Student: The target is a DsrH family protein from Methanothrix: MSSVFILTKPPGNPRAELCLRMLSRNFRLYLLGDGVYNILSGCLGGAEGEIFAFTQDLRERGVSAAGIKELDDYSVMVDDIMDAGSVFAF

The starting nanobody, numbered sequentially along its chain, is: QVQLVETGGGLVQAGGSLRLSCATSGFTGGFLLEGWYRQAPGKERELVASIIDGGYLHYADSVKGRFTISRDNAKNTISLEMNSLKPDDTAVYYCNIVTRGPRAENNWGQGTQVTVSS

Predicted starting complex, target first:
């Protein structure tokens, strides 16, 4: 069963580092707000889970999705959080 | 110990207004999600409105332009202002908080009944 991870902190933040170390197979990771900067650090390469970012957050910060799935509203994430067996937010 | 207490439900005529309030207490960290859900008889619980990460707002299509979610930090309340109410808005309304942290915790209030008569 996959776990849902919400990451709001940029690279270098201890909570972001913890989040990324906790990722395993079959995860779903939502990059929210400053969390989208983690795309630029290259730390997400080779991950086996699904990774999502929001168009608004990317545009506001000048970050390219770089192959990350873009979402244009929050409904998918909210539903996923509510339906998941485990949710971790950073 | 965390608590969520909803108030403000009741019976109202179609076209009327109600303001729901959710008093929050006992939470020690920030909130990832703060919201209102509703459940009508025989239907699944559905999201009405949410405050995401303390600032992003989301509304179900059926309530856009009629409902407003807000937070009053001084009073530790999350409110749902409901205008232009329709019979289809009849439901039990639940306050919801998902906490931040390494492990998010999902918390629900007891619910408050809203009944909109035609």

Tutor: The structures and outcomes here are predictions from a structural model, plausible but unmeasured.

Student: Does the first substitution, L32G, send binding up, down or nowhere?

Tutor: Down, the prediction says. The binder's Leu32, in CDR1, rests against the target's Ile6 and Ile81. Glycine has no side chain to cover that greasy surface, and the variant finds no reliable pose.

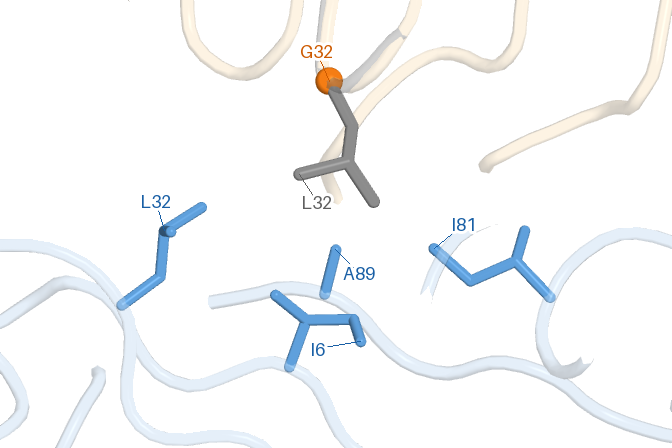
L32G overlaid on the earlier pose, with the old side chain gray, the new residue orange and target Ile6, Leu32, Ile81 and Ala89 blue. In every panel, a dashed line is a polar contact in that particular model; only those that persist from model to model count as bonds in the text.

Student: Give me a call on G55E with Y56W: keep, cut or indifferent?

Tutor: Keep; predicted binding improves, and this becomes the incumbent. In CDR2, Tyr56 hydrogen-bonds to target Asp57 and leans on Tyr74. Tryptophan gives up the bond but spreads across target Thr8, Leu32 and Tyr74. Position 55 makes no lasting contact either way. Elsewhere, binder Leu33 reaches target Met82, and binder Arg100 bonds to the backbone of target Ala89, though it nears the target's like-charged Arg15. The broader ring may be what helps, but the substitutions come together, so neither can claim the credit.

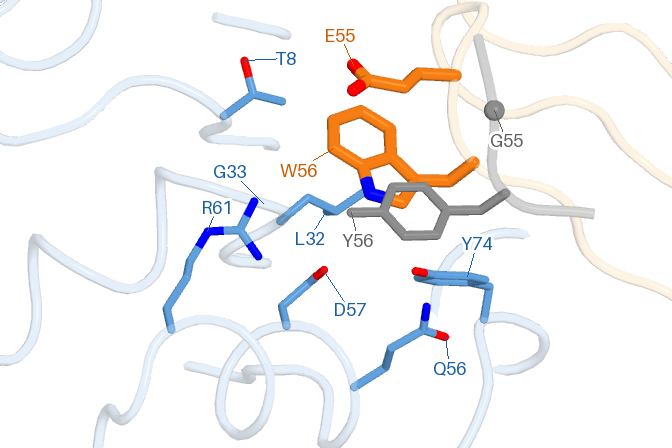
Y56W and G55E, with target residues including Thr8, Leu32, Asp57 and Tyr74.

Student: Is L33N expected to increase affinity?

Tutor: No; a large decrease is expected. Leu33, in CDR1, lies against the target's Val78, Ile81 and Met82, a hydrophobic stretch of helix. Asparagine is similar in size but polar, and those side chains probably offer its amide little in exchange for the water it would shed. No dependable pose emerges.

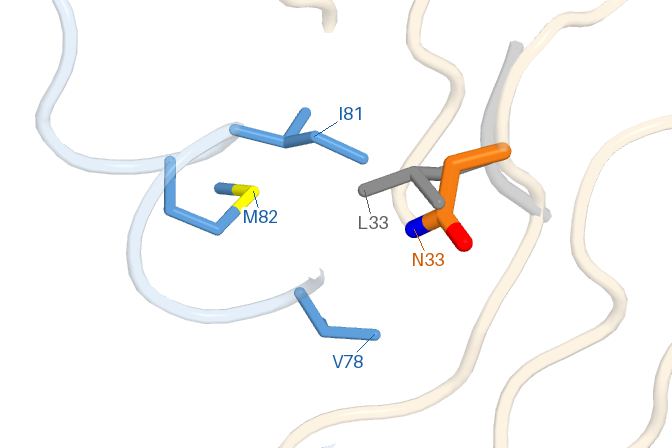
L33N beside target Val78, Ile81 and Met82.

Student: Say whether L32H with N96F raises binding.

Tutor: It doesn't; predicted binding falls sharply, and the docking becomes uncertain. In the incumbent, binder Leu32 sits on target Ile81 and Val87, while Asn96 in CDR3 only grazes target Met82. Histidine may be too polar for its spot, or phenylalanine too bulky for its own; this round cannot separate them.

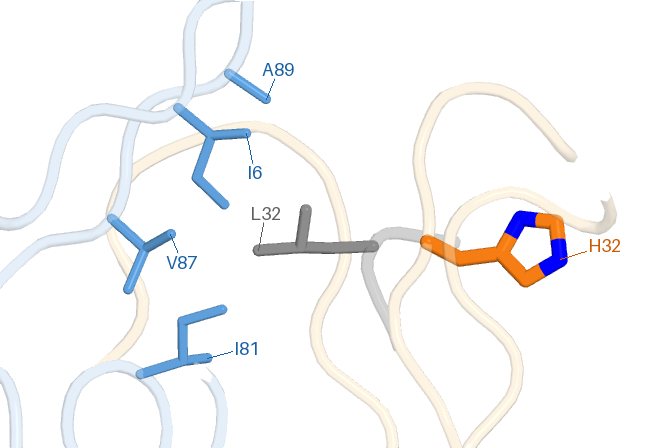
L32H near target Ile6, Ile81, Val87 and Ala89.

Student: I'd welcome your opinion on whether A104V pushes affinity up or down.

Tutor: Neither direction, the model suggests. Ala104, in CDR3, just brushes target Val87, and valine makes fuller contact with it. That little extra hydrophobic surface seems to count for little, so alanine stays.

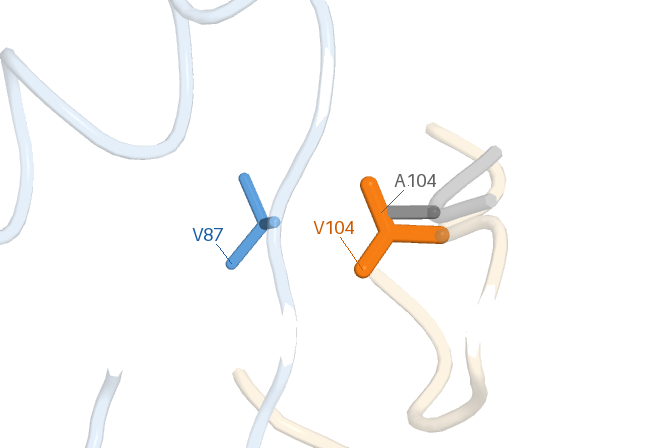
A104V next to target Val87.

Student: Would ordering L33W give me a better binder than I have now?

Tutor: No, a much worse one is predicted, with no convincing pose. Tryptophan is hydrophobic, but its rigid double ring probably cannot fit where leucine meets target Val78, Ile81 and Met82. Size appears to matter here as well as polarity.

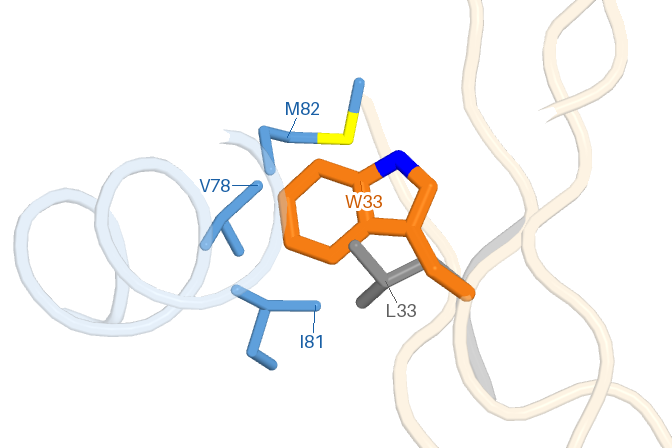
L33W overlaid on the earlier pose, with target Val78, Ile81 and Met82.

Student: Up, down or flat for I52Q?

Tutor: Far down, by the prediction. Ile52, in CDR2, nestles against the target's Tyr74, Met77 and Val78. Glutamine trades a branched hydrocarbon for a flexible chain with a polar tip, likely a poor match for this oily helix face, and the model cannot place the variant with confidence.

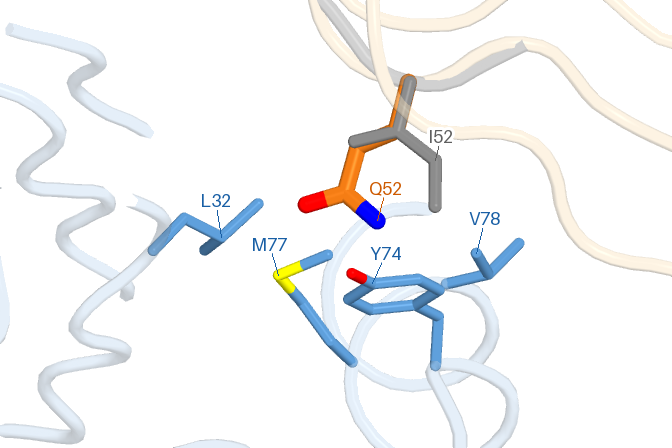
I52Q overlaid on the earlier pose, with target Leu32, Tyr74, Met77 and Val78.

Student: Keep, cut or indifferent on W56L with P102W?

Tutor: Cut; computed binding worsens greatly, and no pose is trustworthy. The pair removes the broad ring covering target Thr8, Leu32 and Tyr74, and replaces a CDR3 proline that skims target Val87 and Phe88. Lost coverage, a changed loop shape or crowding could each be responsible.

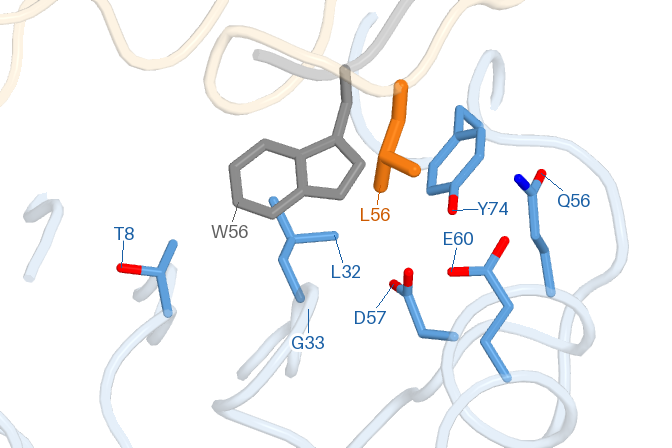
W56L among target residues including Thr8, Leu32, Gly33 and Tyr74.

Student: Should I expect G101Y to increase affinity?

Tutor: No; little change is expected. Gly101, in CDR3, hardly meets target Val87, while tyrosine reaches out and hydrogen-bonds to target Arg15. Such a bond may be little better than those both groups make with water. The incumbent retains glycine.

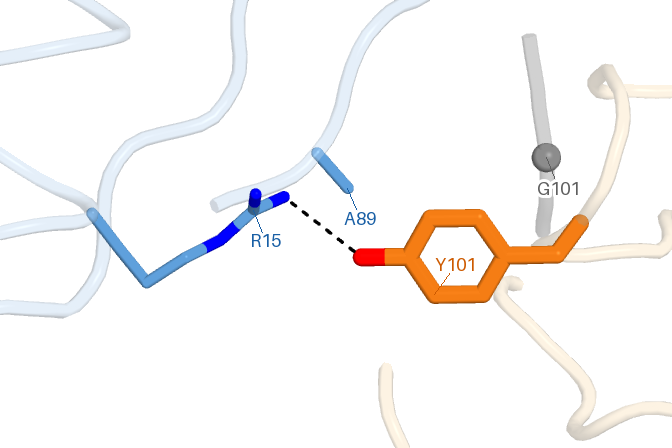
G101Y with target Arg15 and Ala89.

Student: Tell me whether A104K raises binding.

Tutor: It does in the prediction, giving a new incumbent. Where alanine only brushes target Val87, lysine hydrogen-bonds to the backbone of target Ile81, Met82 and Ala84. These lie where a helix ends, and the free carbonyl oxygens at such an end suit a positively charged amine. That capping plausibly outweighs the contact lost between the binder's framework Tyr37 and target Met82.

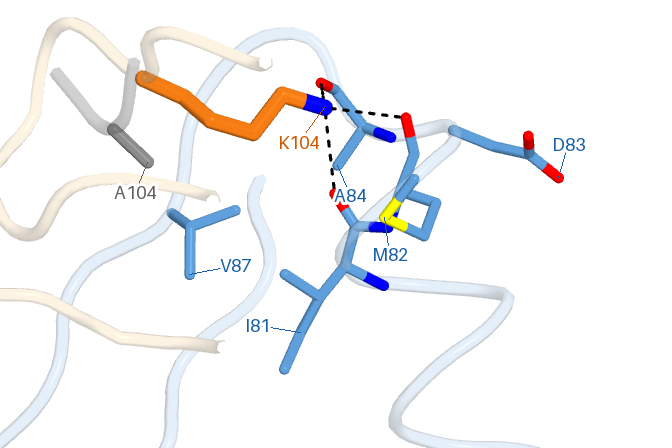
A104K with target Ile81, Met82, Asp83, Ala84 and Val87.

Student: Which way do you think K104N pushes affinity?

Tutor: Neither way, as modelled. Asparagine gives up the helix cap but bonds to the backbone of target Val87 and rests against that residue. Binder Tyr37 regains target Met82, while binder Leu32 loses target Ile6 and binder Asn106 loses Met82. One backbone attachment seems able to stand in for another. Lysine stays.

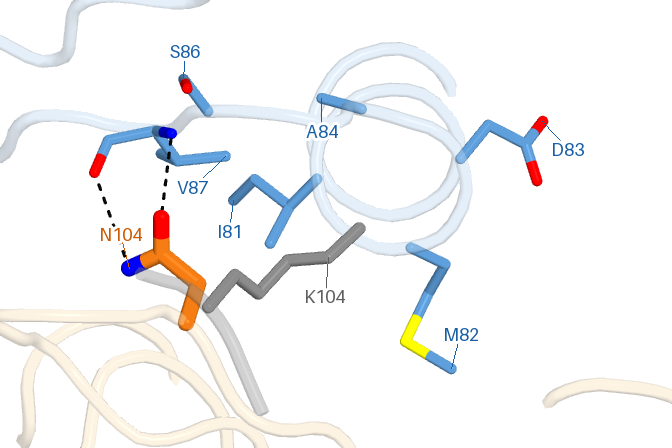
K104N with target Ile81, Met82, Ala84, Ser86 and Val87.

Student: Would I get a better binder by ordering L33Q?

Tutor: No, the forecast is a far worse one, without a settled pose. Glutamine is longer than asparagine, but it still brings an amide to target Val78, Ile81 and Met82. The extra reach apparently does nothing to cure the mismatch in polarity.

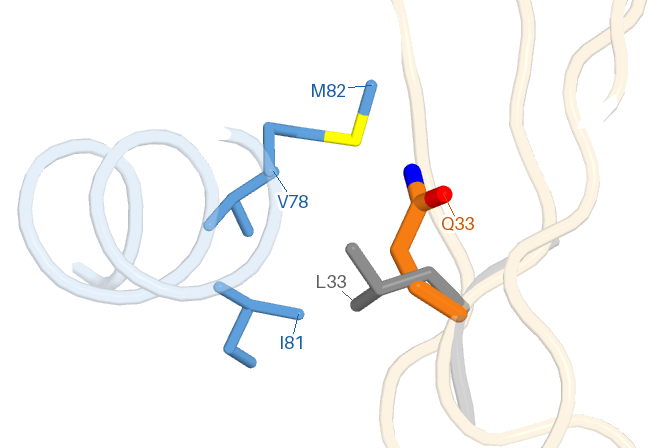
L33Q overlaid on the earlier pose, with target Val78, Ile81 and Met82.

Student: How does L33D with G101K affect binding: up, down or flat?

Tutor: Steeply down in the model, which finds no secure placement. Aspartate puts a charge where leucine meets target Val78, Ile81 and Met82, and lysine replaces the glycine that skirts target Val87. The earlier rounds make position 33 the likelier cause, though lysine's share is unknown.

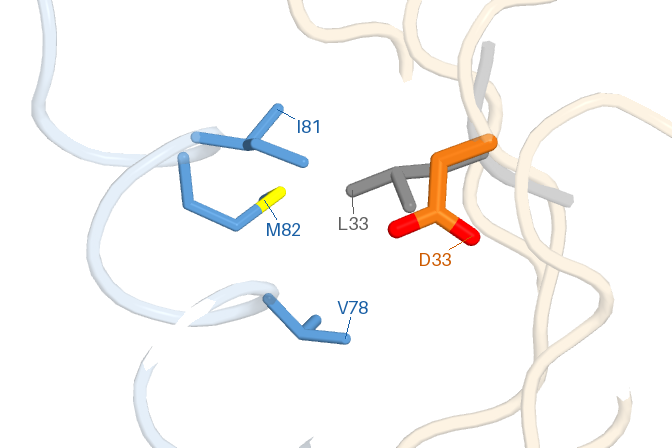
L33D overlaid on the earlier pose, with target Val78, Ile81 and Met82.

Student: What's your call on H58R?

Tutor: Cut; predicted binding is much worse. His58, in CDR2, lies against the target's Asp73, Tyr74 and Ser75. Arginine might look like a partner for that aspartate, yet the variant has no reliable pose. Perhaps the compact ring fits the start of this helix in a way a long charged chain cannot.

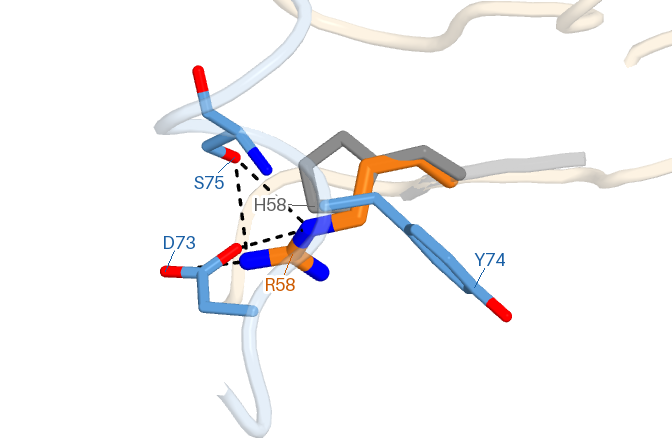
H58R with target Asp73, Tyr74 and Ser75.

Student: Is an increase in affinity expected from R100P?

Tutor: Yes, an increase is expected, and this is the new incumbent. Arg100, in CDR3, bonds to the backbone of target Ala89 but sits near target Arg15. Proline loses both the bond and the repulsion, and itself only grazes target Val87. Its neighbours gain: Gly101 forms a backbone-to-backbone hydrogen bond with Val87, and Pro102 bonds through its backbone to target Ser86. Binder Tyr37 also returns to target Met82. Proline's ring restricts the chain and may hold the loop against the target's strand.

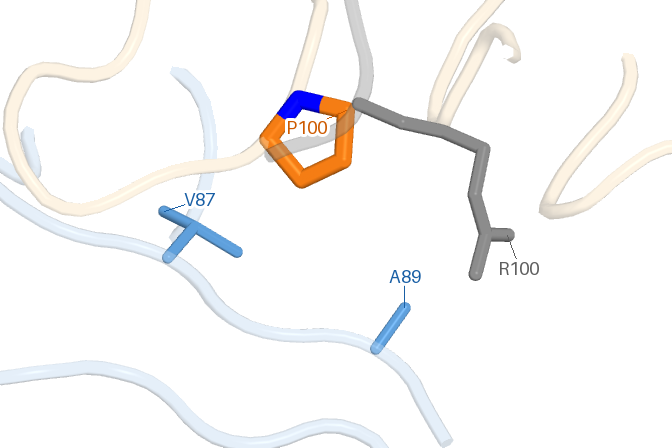
R100P near target Val87 and Ala89.

Student: Say whether W56F with K104F raises binding.

Tutor: It doesn't; modelled binding drops a long way. Phe56 keeps target Leu32 and Tyr74 and adds Gly33, but loses Thr8. In this incumbent, Lys104 caps the helix, bonds backbone to backbone with target Gly85 and lies along Ala84, Ser86 and Val87; phenylalanine keeps only the Val87 contact. Binder Phe31 and Val98 gain contacts, but binder Leu32 slips off target Ile81 and Val87, and His58 off target Tyr74. Losing the lysine's bonds looks costly, though neither substitution is tested alone.

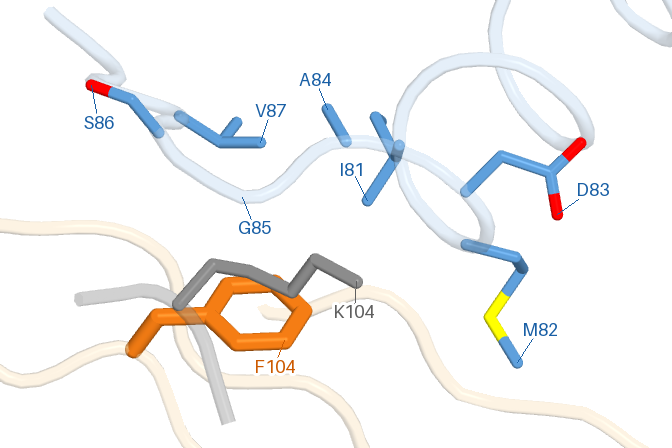
K104F along the target stretch from Ile81 to Val87.

Student: In your view, does G101L push affinity up or down?

Tutor: Down by a wide margin, according to the prediction. Leucine touches target Val87 and Phe88, but glycine's backbone bond to Val87 disappears. Binder Pro102 loses target Ser86 and Phe88, Tyr37 loses target Met82, and binder Asp61 nears the target's like-charged Asp73. Tyrosine was tolerated here before Pro100 arrived, so the need for glycine may belong to the loop's new shape.

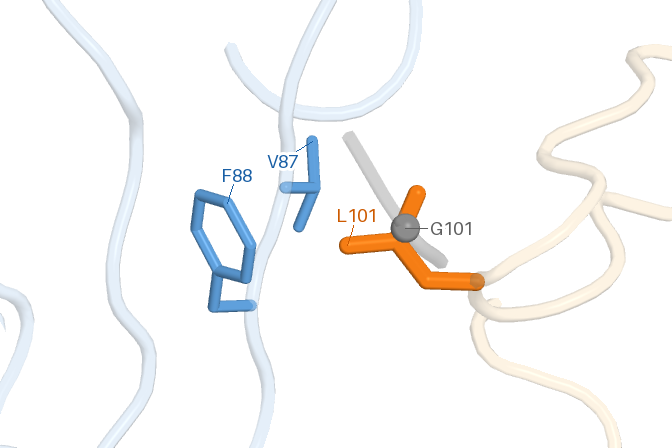
G101L with target Val87 and Phe88.

Student: Would ordering P100I get me a better binder?

Tutor: No, a worse one is predicted. Like proline, isoleucine makes only glancing contact, here with target Val87, Phe88 and Ala89. Binder Val98 gains target Met82, but Asn96 loses it, His58 loses target Asp73, and Lys104 loses target Ser86. Isoleucine also avoids the repulsion from target Arg15, so proline's advantage over it probably lies in shaping the loop.

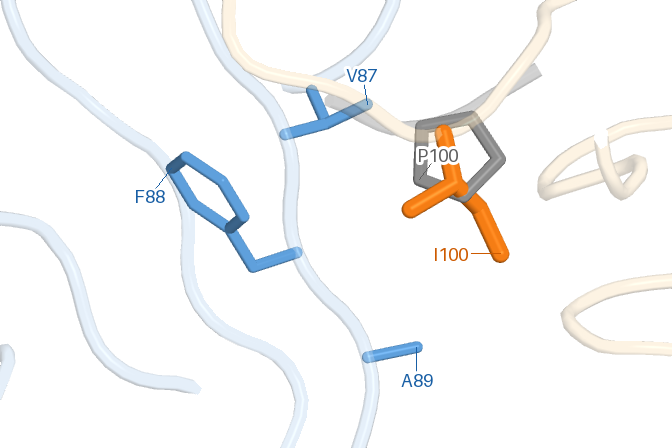
P100I near target Val87, Phe88 and Ala89.

Student: Up, down or flat for L57F?

Tutor: Flat, as computed. The binder's position 57, in CDR2, scarcely reaches target Tyr74 with either side chain, so the ring has little to work with. Binder Asn106 loses its packing against target Met82 at no evident cost. Leucine stays.

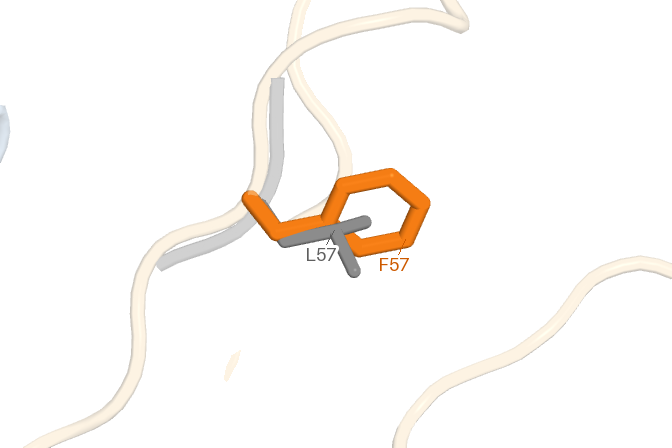
L57F, with no target residue close enough to be drawn.

Student: Which design comes out best, then?

Tutor: The one carrying G55E, Y56W, R100P and A104K. It is predicted to bind far better than the start, and its interface is modelled with confidence: QVQLVETGGGLVQAGGSLRLSCATSGFTGGFLLEGWYRQAPGKERELVASIIDGEWLHYADSVKGRFTISRDNAKNTISLEMNSLKPDDTAVYYCNIVTPGPRKENNWGQGTQVTVSS

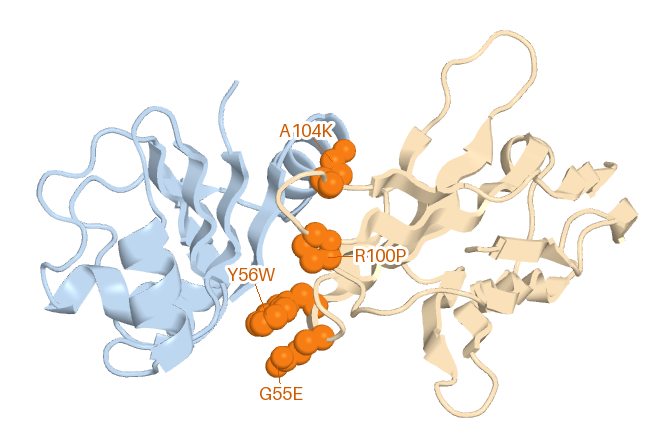
The whole final complex, with the target pale blue, the binder pale orange and the side chains that differ from the start as orange spheres.

Student: What does this target want from a binder?

Tutor: The predictions favor medium-sized aliphatic side chains on its hydrophobic face: binder Leu32 against target Ile6, Ile81 and Val87, Leu33 against Val78, Ile81 and Met82, and Ile52 against Tyr74, Met77 and Val78. Around target Tyr74 they favor histidine at binder position 58 and, less certainly, tryptophan at 56, which only ever changes alongside another residue. The binder's Tyr37, Asn96, Asn106 and Trp108 surround target Met82, and its Leu47 meets Val78, though none is varied alone.

In CDR3 they favor hydrogen bonds to the target's backbone. Pro100 followed by Gly101 appears to set the loop against the strand at target Ser86 and Val87, while position 104 does best with a polar donor, either lysine capping the helix or asparagine bonding to Val87.

They disfavor polar residues at binder positions 33 and 52, tryptophan at 33, glycine at 32, arginine at 58, and leucine at 101 once Pro100 is present. Extra hydrophobic bulk at the margins, such as Val104 or Phe57, brings no predicted gain.